The target is aminoglycoside 6-adenylyltransferase from Butyrivibrio fibrisolvens.

Target sequence: MNCLEETQTIFADTPTKEIFDNTCNEFWWVMKTFAEYTLRKELPSAMFYLNVAIRDLLNKMLRWHIYLESGKPVDMGVLDSKFEELLEDELFALYKKTYPSADYDQIWSAFNAVATLWNKAGNMVADSCGFPYPEKTEIEMMEFIARLKEN

Starting binder sequence: MEERRELLEEAQEAKSKINARLALSDSFDEELDRMAFEVLRDFYEVKRAIESDDVDDEEAEELAERFYEHFEELADRI

Predicted structure:
Amino acid sequence: MNCLEETQTIFADTPTKEIFDNTCNEFWWVMKTFAEYTLRKELPSAMFYLNVAIRDLLNKMLRWHIYLESGKPVDMGVLDSKFEELLEDELFALYKKTYPSADYDQIWSAFNAVATLWNKAGNMVADSCGFPYPEKTEIEMMEFIARLKEN
Amino acid sequence: MEERRELLEEAQEAKSKINARLALSDSFDEELDRMAFEVLRDFYEVKRAIESDDVDDEEAEELAERFYEHFEELADRI
């Protein structure tokens, strides 16, 4: 009983408004940076942002959602391994689409899946906590990224 | 173990705040982009090391110190 569990057993927690807002702002910043690396075809840099930074934020939002739906601490499993059993079918179907091959068309498809899943889960979390969802910032960032792609 | 978890939590708050400020600044600058990447890289090295239990308290503190050096440089620029 004395070994450290590799456990960062992650119990979903309720965010404060400040934490929620900062997390949303950070998410759009890393999404923009991901889009920029993808457009420049800097694949390893783009994949760091998608697989590490964006994944971490997306999974945090989903953990908040799961906790708020259950109303009590929930065991997410190692590295969120229980997401398939804990998330609604629609959300997990989107979650699967966030994992692309290293093909740039598939990477853009994953970008859109991440943004869609974030919007859905983020609105659910905001509604449950009584926070406004920062829709304006999301729209402005998505418009900015769309303009970069036209370049 | 508990001390390392607190270290990670503090670093995570710092990372989230500075990245949120970057999102609001509208500035784009190659130097700023590079500094922001260094902060993220250092943060995820701290997170991985602590979460995988690969480091003792002293080693975790050394990784966090490198993170905070880059964090402070970026914070001074923005």

Every structure and every verdict on binding here comes from a computed prediction of the interface, not from a measurement.

## Position 4

R4, in the binder's first helix, makes no steady contact with the target. Could R to K at position 4 give a tighter hold? No, the predicted hold stays similar. K4 makes no steady contact either, and the starting design remains the incumbent.

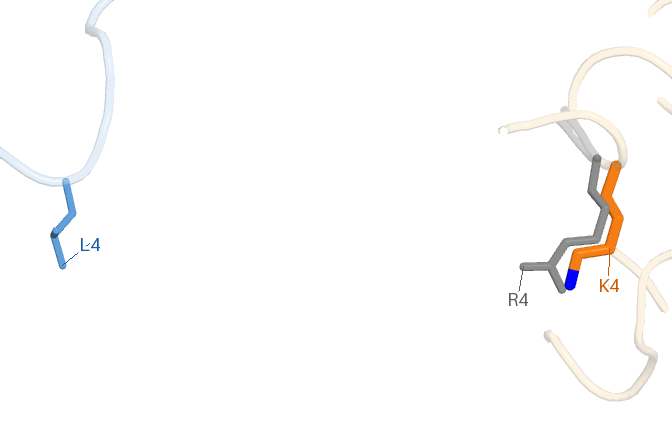
R to K at position 4 near target L4, with the old side chain gray, the new one orange and target residues blue. The close-ups each come from a single predicted structure, whose polar contacts are dashed; the discussion ignores those that don't recur across predictions.

## Positions 17, 40 and 47

Binder K17 grazes target E18 and N22. In the second helix, binder L40 rests against target W29, F48 and Y49, and binder K47 brushes target D56. Does binding go up, down or stay flat after K to R at position 17, L to M at position 40 and K to Q at position 47?

It is predicted to stay flat, so the incumbent stands. Binder R17 and Q47 remain marginal, while M40 keeps target F48 and Y49 but loses W29. Methionine plausibly preserves enough hydrophobic contact.

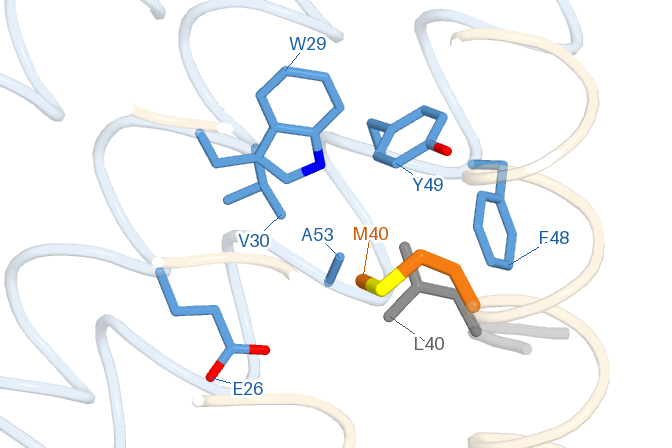
L to M at position 40, with target W29, F48 and Y49.

## Position 23

Binder A23, in the first helix, sits against target N25 and W29. Is A to L at position 23 good or bad for binding?

Very good, by prediction, and this design becomes the incumbent. L23 keeps those neighbors and also reaches target W28 and M141. The larger side chain probably fills hydrophobic space that alanine leaves empty.

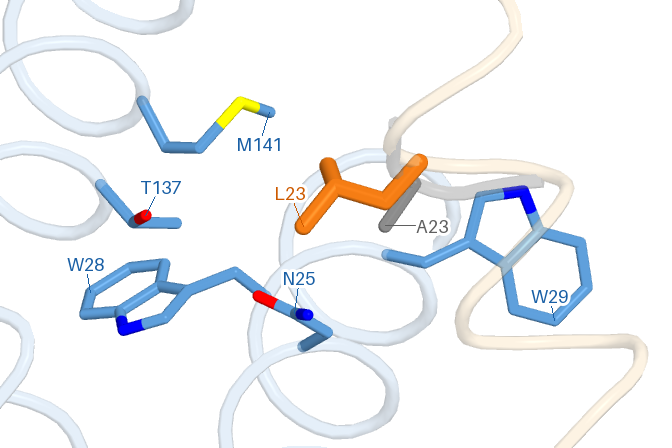
A to L at position 23, with target N25, W28, W29 and M141.

## Position 23 again

Binder L23 now touches target N25, W28, W29 and M141. With L to S at position 23, is the design a stronger binder than the incumbent or a weaker one?

A far weaker one in the prediction, so leucine stays. The binder can no longer be placed on the target with confidence. Small, polar serine is presumably a poor partner for tryptophan and methionine.

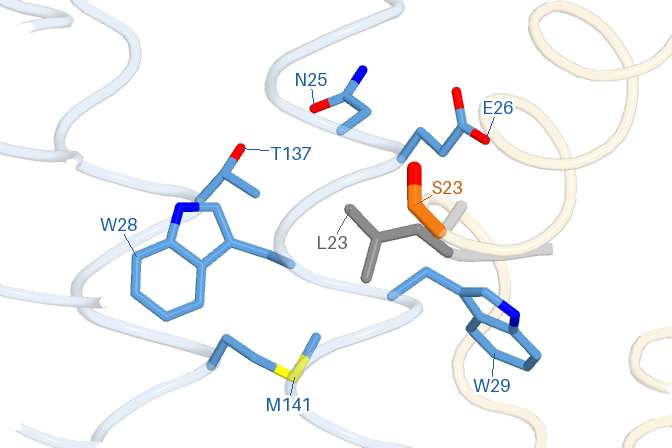
L to S at position 23, with target N25, W28, W29 and M141.

## Position 16

S16, in the binder's first helix, hydrogen bonds to target E26. If the incumbent acquires S to F at position 16, which way does binding move?

Downward, most likely, and the replacement is dropped. The modelled binder adopts a different pose, with F16 against target E90, L94, T116 and K120. A bulky ring unable to make serine's hydrogen bond may not suit the original site.

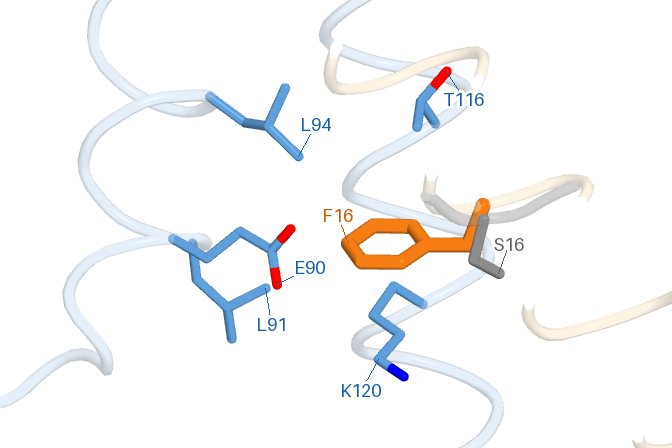
S to F at position 16, with the old binder laid onto the new pose near target E90, L94, T116 and K120.

## Position 19

Binder N19, in the first helix, hydrogen bonds to target E26 and lies against both E26 and W29. Could N to M at position 19 tighten the hold?

Yes, the predicted hold is much tighter, making this the incumbent. M19 gives up the hydrogen bond but keeps both neighbors. Covering the tryptophan with a flexible nonpolar chain appears to be worth more than that bond.

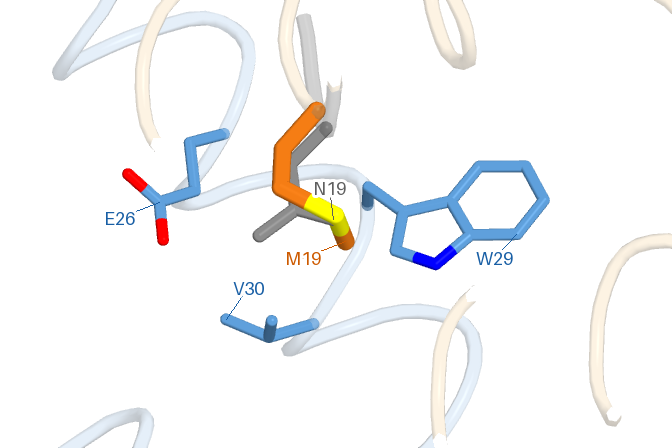
N to M at position 19, with target E26, W29 and V30.

## Position 12

Q12, in the binder's first helix, only skims target K60. Up, down or flat: where is binding after Q to N at position 12?

Flat, as computed, and the incumbent is unchanged. N12 also skims that lysine, so shortening the neutral amide seems to matter little.

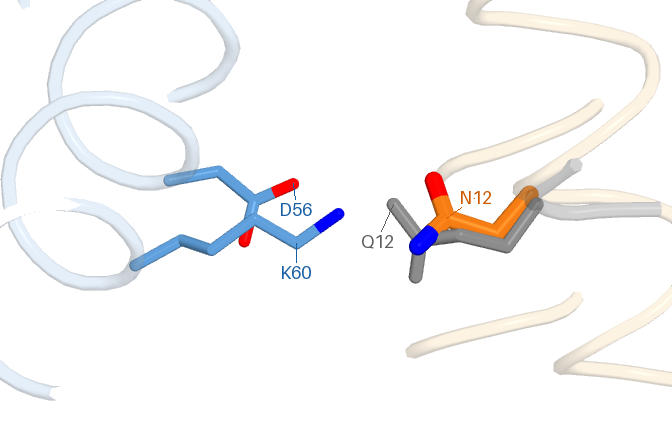
Q to N at position 12, with target D56 and K60.

## Position 40

In the incumbent, binder L40 leans on target F48 and Y49. Is L to I at position 40 good or bad for binding?

It is predicted to be bad, so leucine is kept. I40 touches the same rings, and the contacts do not explain the loss. Isoleucine branches nearer the backbone than leucine or methionine, which may suit the helix less well.

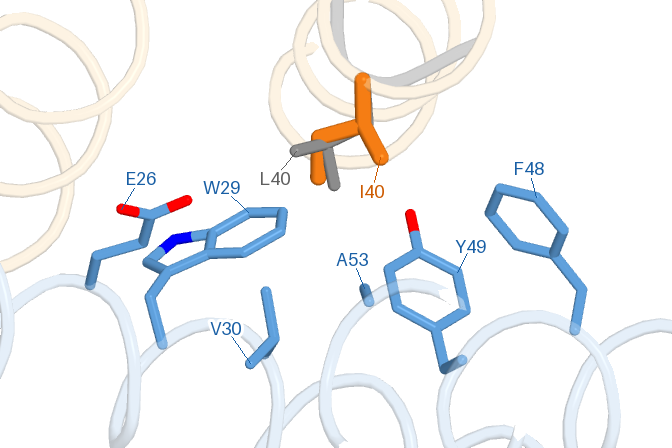
L to I at position 40, with target W29, F48 and Y49.

## Position 22

Binder L22, in the first helix, lies against target W29. Does L to I at position 22 make a stronger or a weaker binder?

A much weaker one is predicted, and the incumbent stands. I22 still touches the tryptophan, and binder K47 even gains a salt bridge to target D56. The contacts offer no explanation, though side-chain shape may matter.

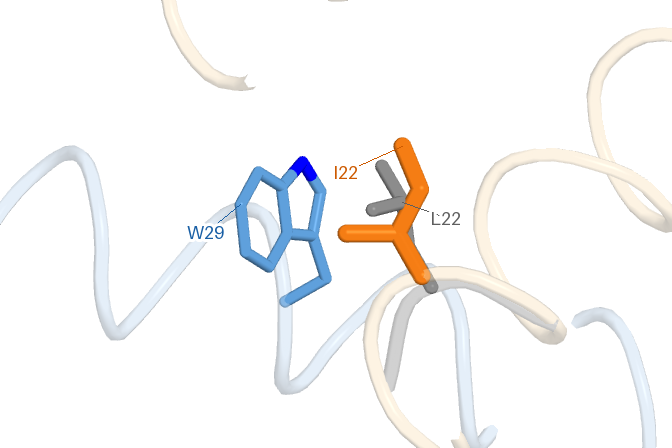
L to I at position 22, with target W29.

## Positions 16, 17 and 24

Along the binder's first helix, S16 hydrogen bonds to target E26, K17 grazes target E18 and N22, and L24 grazes target N25. Suppose we make S to A at position 16, K to R at position 17 and L to I at position 24. Which way does binding move?

Sharply downward in the prediction, so none is kept. Binder A16 cannot make the hydrogen bond, while R17 and I24 stay peripheral. Binder L23 also loses target W28, and F28, in the binder's loop, loses target F144. Both the missing bond and the looser fit could contribute, but no single replacement can be blamed.

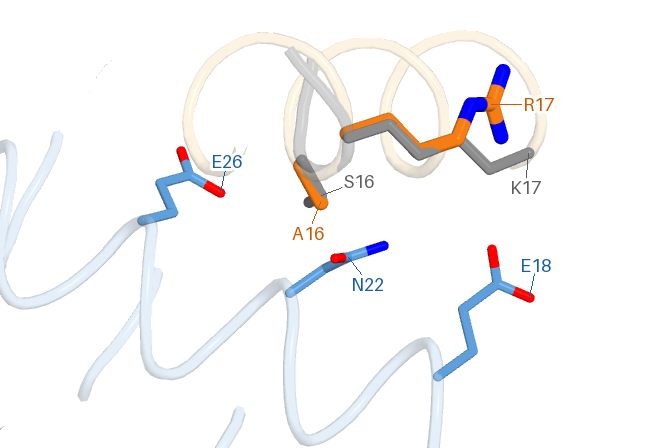
S to A at position 16 and K to R at position 17, with target E18, N22 and E26.

## Position 12 again

Binder Q12 still makes only glancing contact with target K60. Could Q to D at position 12 give a tighter hold?

Yes, a tighter hold is predicted, and this becomes the incumbent. D12 forms a salt bridge with target K60, despite the like-charged target D56 nearby. Binder E13 and S16 gain contact with target I19 and N22 respectively, while binder K15 comes near the like-charged target K60. Since similarly sized asparagine made no difference, the negative charge is the likely cause.

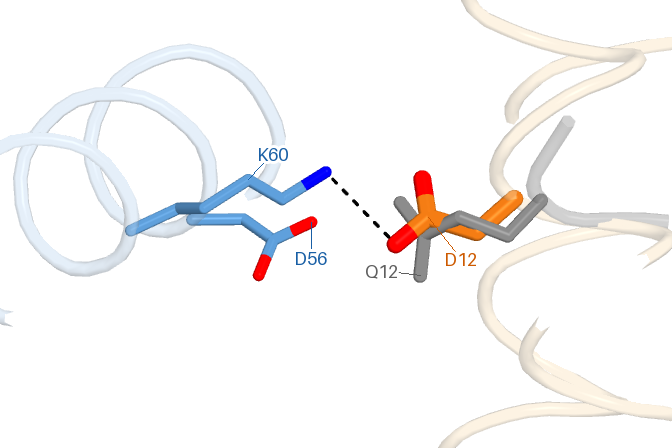
Q to D at position 12, with target D56 and K60.

## Position 40 again

Binder L40 sits against target F48 and Y49. Does L to R at position 40 send binding up, down or nowhere?

Far down, by prediction, so leucine stays. R40 forms a salt bridge with target E26 and touches Y49 and A53, but leaves F48. Binder E13 loses target I19, and binder F28 loses target W29. The salt bridge probably cannot repay the cost of burying a charge among hydrophobic residues.

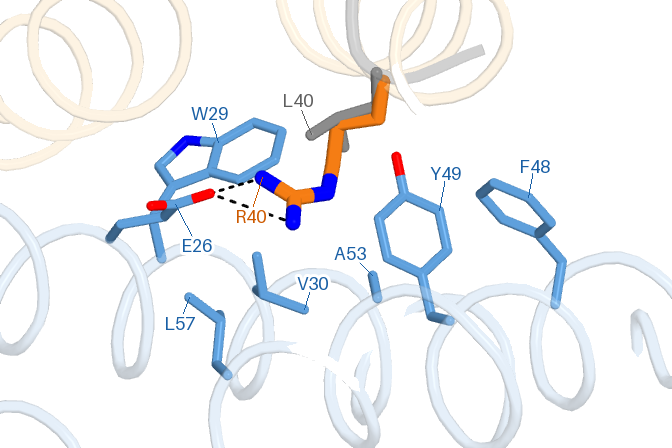
L to R at position 40, with target E26, F48, Y49 and A53.

## Position 37

F37, in the binder's second helix, rests on target F48. Is F to H at position 37 good or bad for binding?

Neither, in the prediction, and the incumbent stands. H37 keeps that contact and adds a hydrogen bond to target Y49. Binder L24 gains target N25, while binder E13 and F28 lose target I19 and W29 respectively. The gains and losses may cancel.

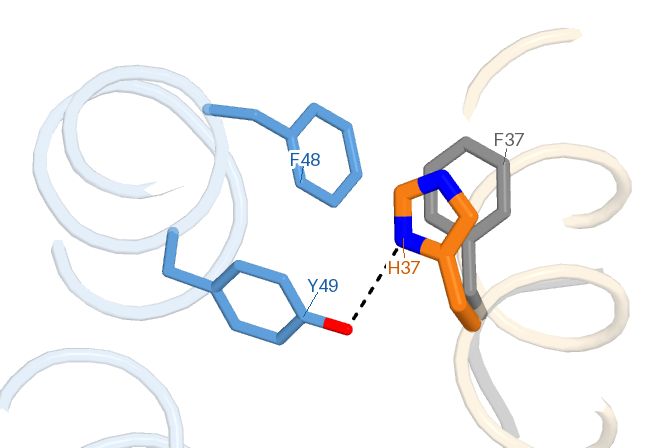
F to H at position 37, with target F48 and Y49.

## Position 22 again

Binder L22 still touches target W29, but the incumbent now carries D12. Does L to I at position 22 make a stronger or a weaker binder here?

A weaker one is again predicted, though by a smaller margin, and leucine is kept. I22 retains the contact, leaving the loss unexplained. The repeat suggests a real preference in the model for leucine's shape.

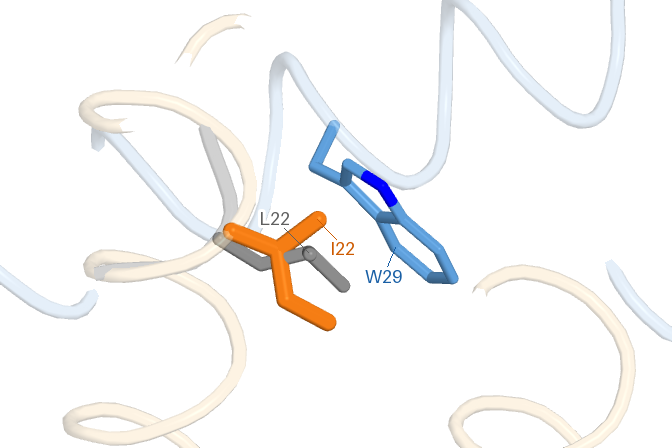
L to I at position 22, with target W29.

## Positions 20, 32 and 33

Binder A20, in the first helix, sits against target N22 and N25. In the second helix, binder L32 has no steady contact, while binder D33 forms a salt bridge with target K32 near the like-charged target E36. Where would binding move with A to S at position 20, L to M at position 32 and D to E at position 33?

Upward, the prediction says, and all are carried into a new incumbent. S20 adds hydrogen bonds to both target asparagines. M32 brushes target W29, and the longer E33 reaches that ring while keeping its charged neighbors. Binder F28 also gains target M141. Both the hydrogen bonds and the extra burial could help, but the credit cannot be divided.

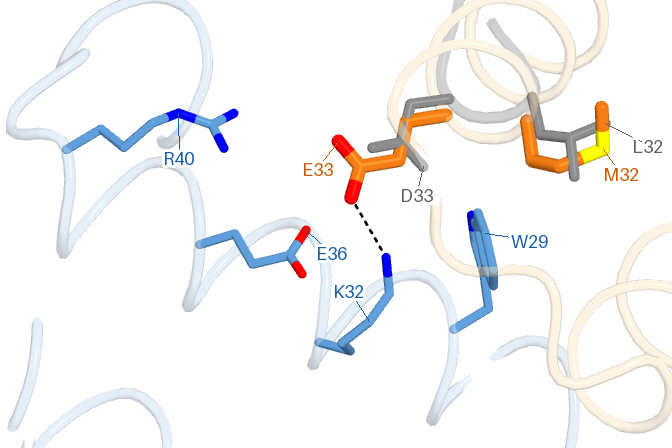
D to E at position 33 and L to M at position 32, with target W29, K32 and E36.

## Position 6

E6, in the binder's first helix, has no lasting target contact. Could E to R at position 6 tighten the hold?

No, the predicted hold is similar, and the incumbent stays. R6 also lies away from the target, probably too far for the reversed charge to matter.

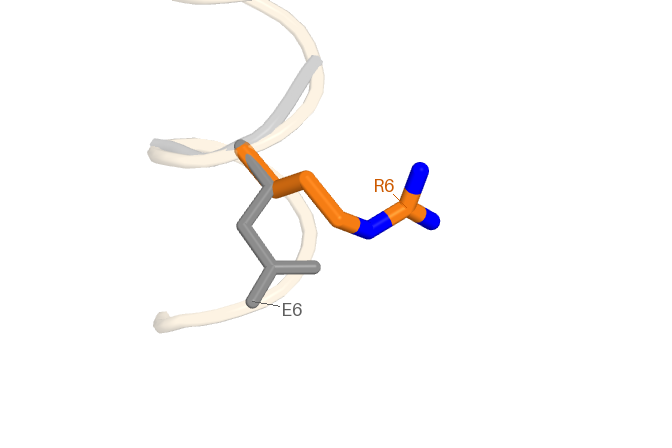
E to R at position 6, with no target residue close enough to be drawn.

## Positions 16, 42 and 56

Binder S16 touches target N22 and hydrogen bonds to target E26. Binder D42, in the second helix, and binder D56, in a loop, have no steady contacts. Is binding up, down or flat after S to H at position 16, D to A at position 42 and D to S at position 56?

Flat, as computed, so the incumbent is retained. H16 keeps serine's contacts, touches target T23 and hydrogen bonds to target K60, while A42 and S56 stay clear of the target. Binder L40 regains target F48, and binder K15 is no longer near target K60. Histidine may be tolerated because it preserves the bond to target E26.

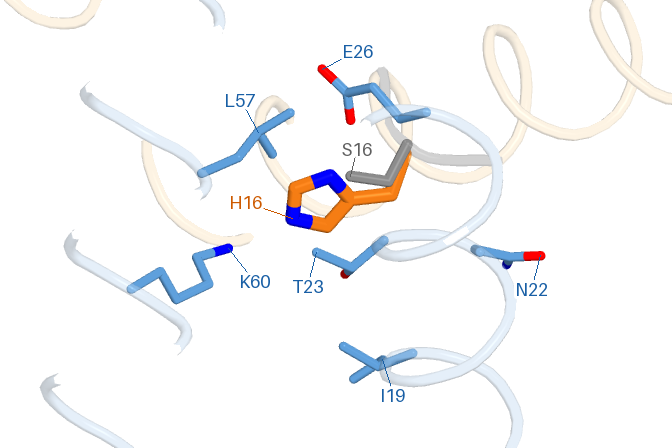
S to H at position 16, with target N22, T23, E26 and K60.

## What the target wants

The best design overall carries binder D12, M19, S20, L23, M32 and E33. It is predicted to bind far better than the start, with a confidently modelled interface.

Final binder sequence: MEERRELLEEADEAKSKIMSRLLLSDSFDEEMERMAFEVLRDFYEVKRAIESDDVDDEEAEELAERFYEHFEELADRI

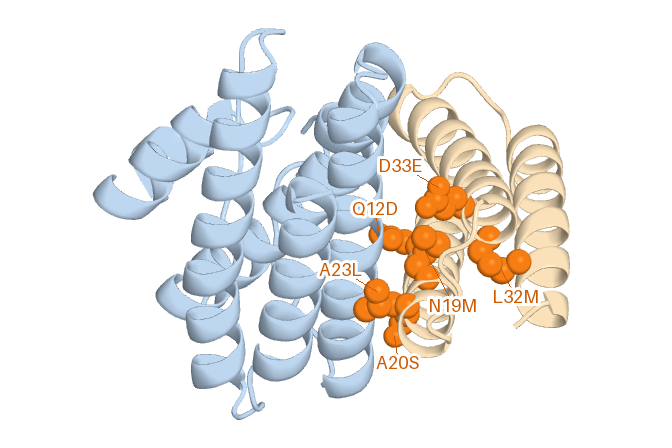
The final complex, with the target pale blue, the binder pale orange and side chains that differ from the start as orange spheres.

The predictions favor a hydrophobic cover around target W29. Binder M19 and L23 bring the largest gains, with L23 also reaching target W28 and M141, and binder L22, F28 and A36 complete the cover. Beside target F48 and Y49, they favor a ring at binder position 37 and leucine, or perhaps methionine, at 40.

Around this core, they favor a negative charge at binder position 12 for target K60, and a hydrogen bond donor at 16 for target E26. Binder S20 and E33 fit well, though their benefit is shown only as a group with M32. Binder K15 pairs with target E26, and binder Y44 and K47 with target D56, but their individual worth is untested.

The predictions argue against serine at binder position 23, phenylalanine at 16, arginine at 40 and isoleucine at 22 or 40. Replacements away from the interface offer no predicted gain, and a new salt bridge or hydrogen bond is no guarantee of one.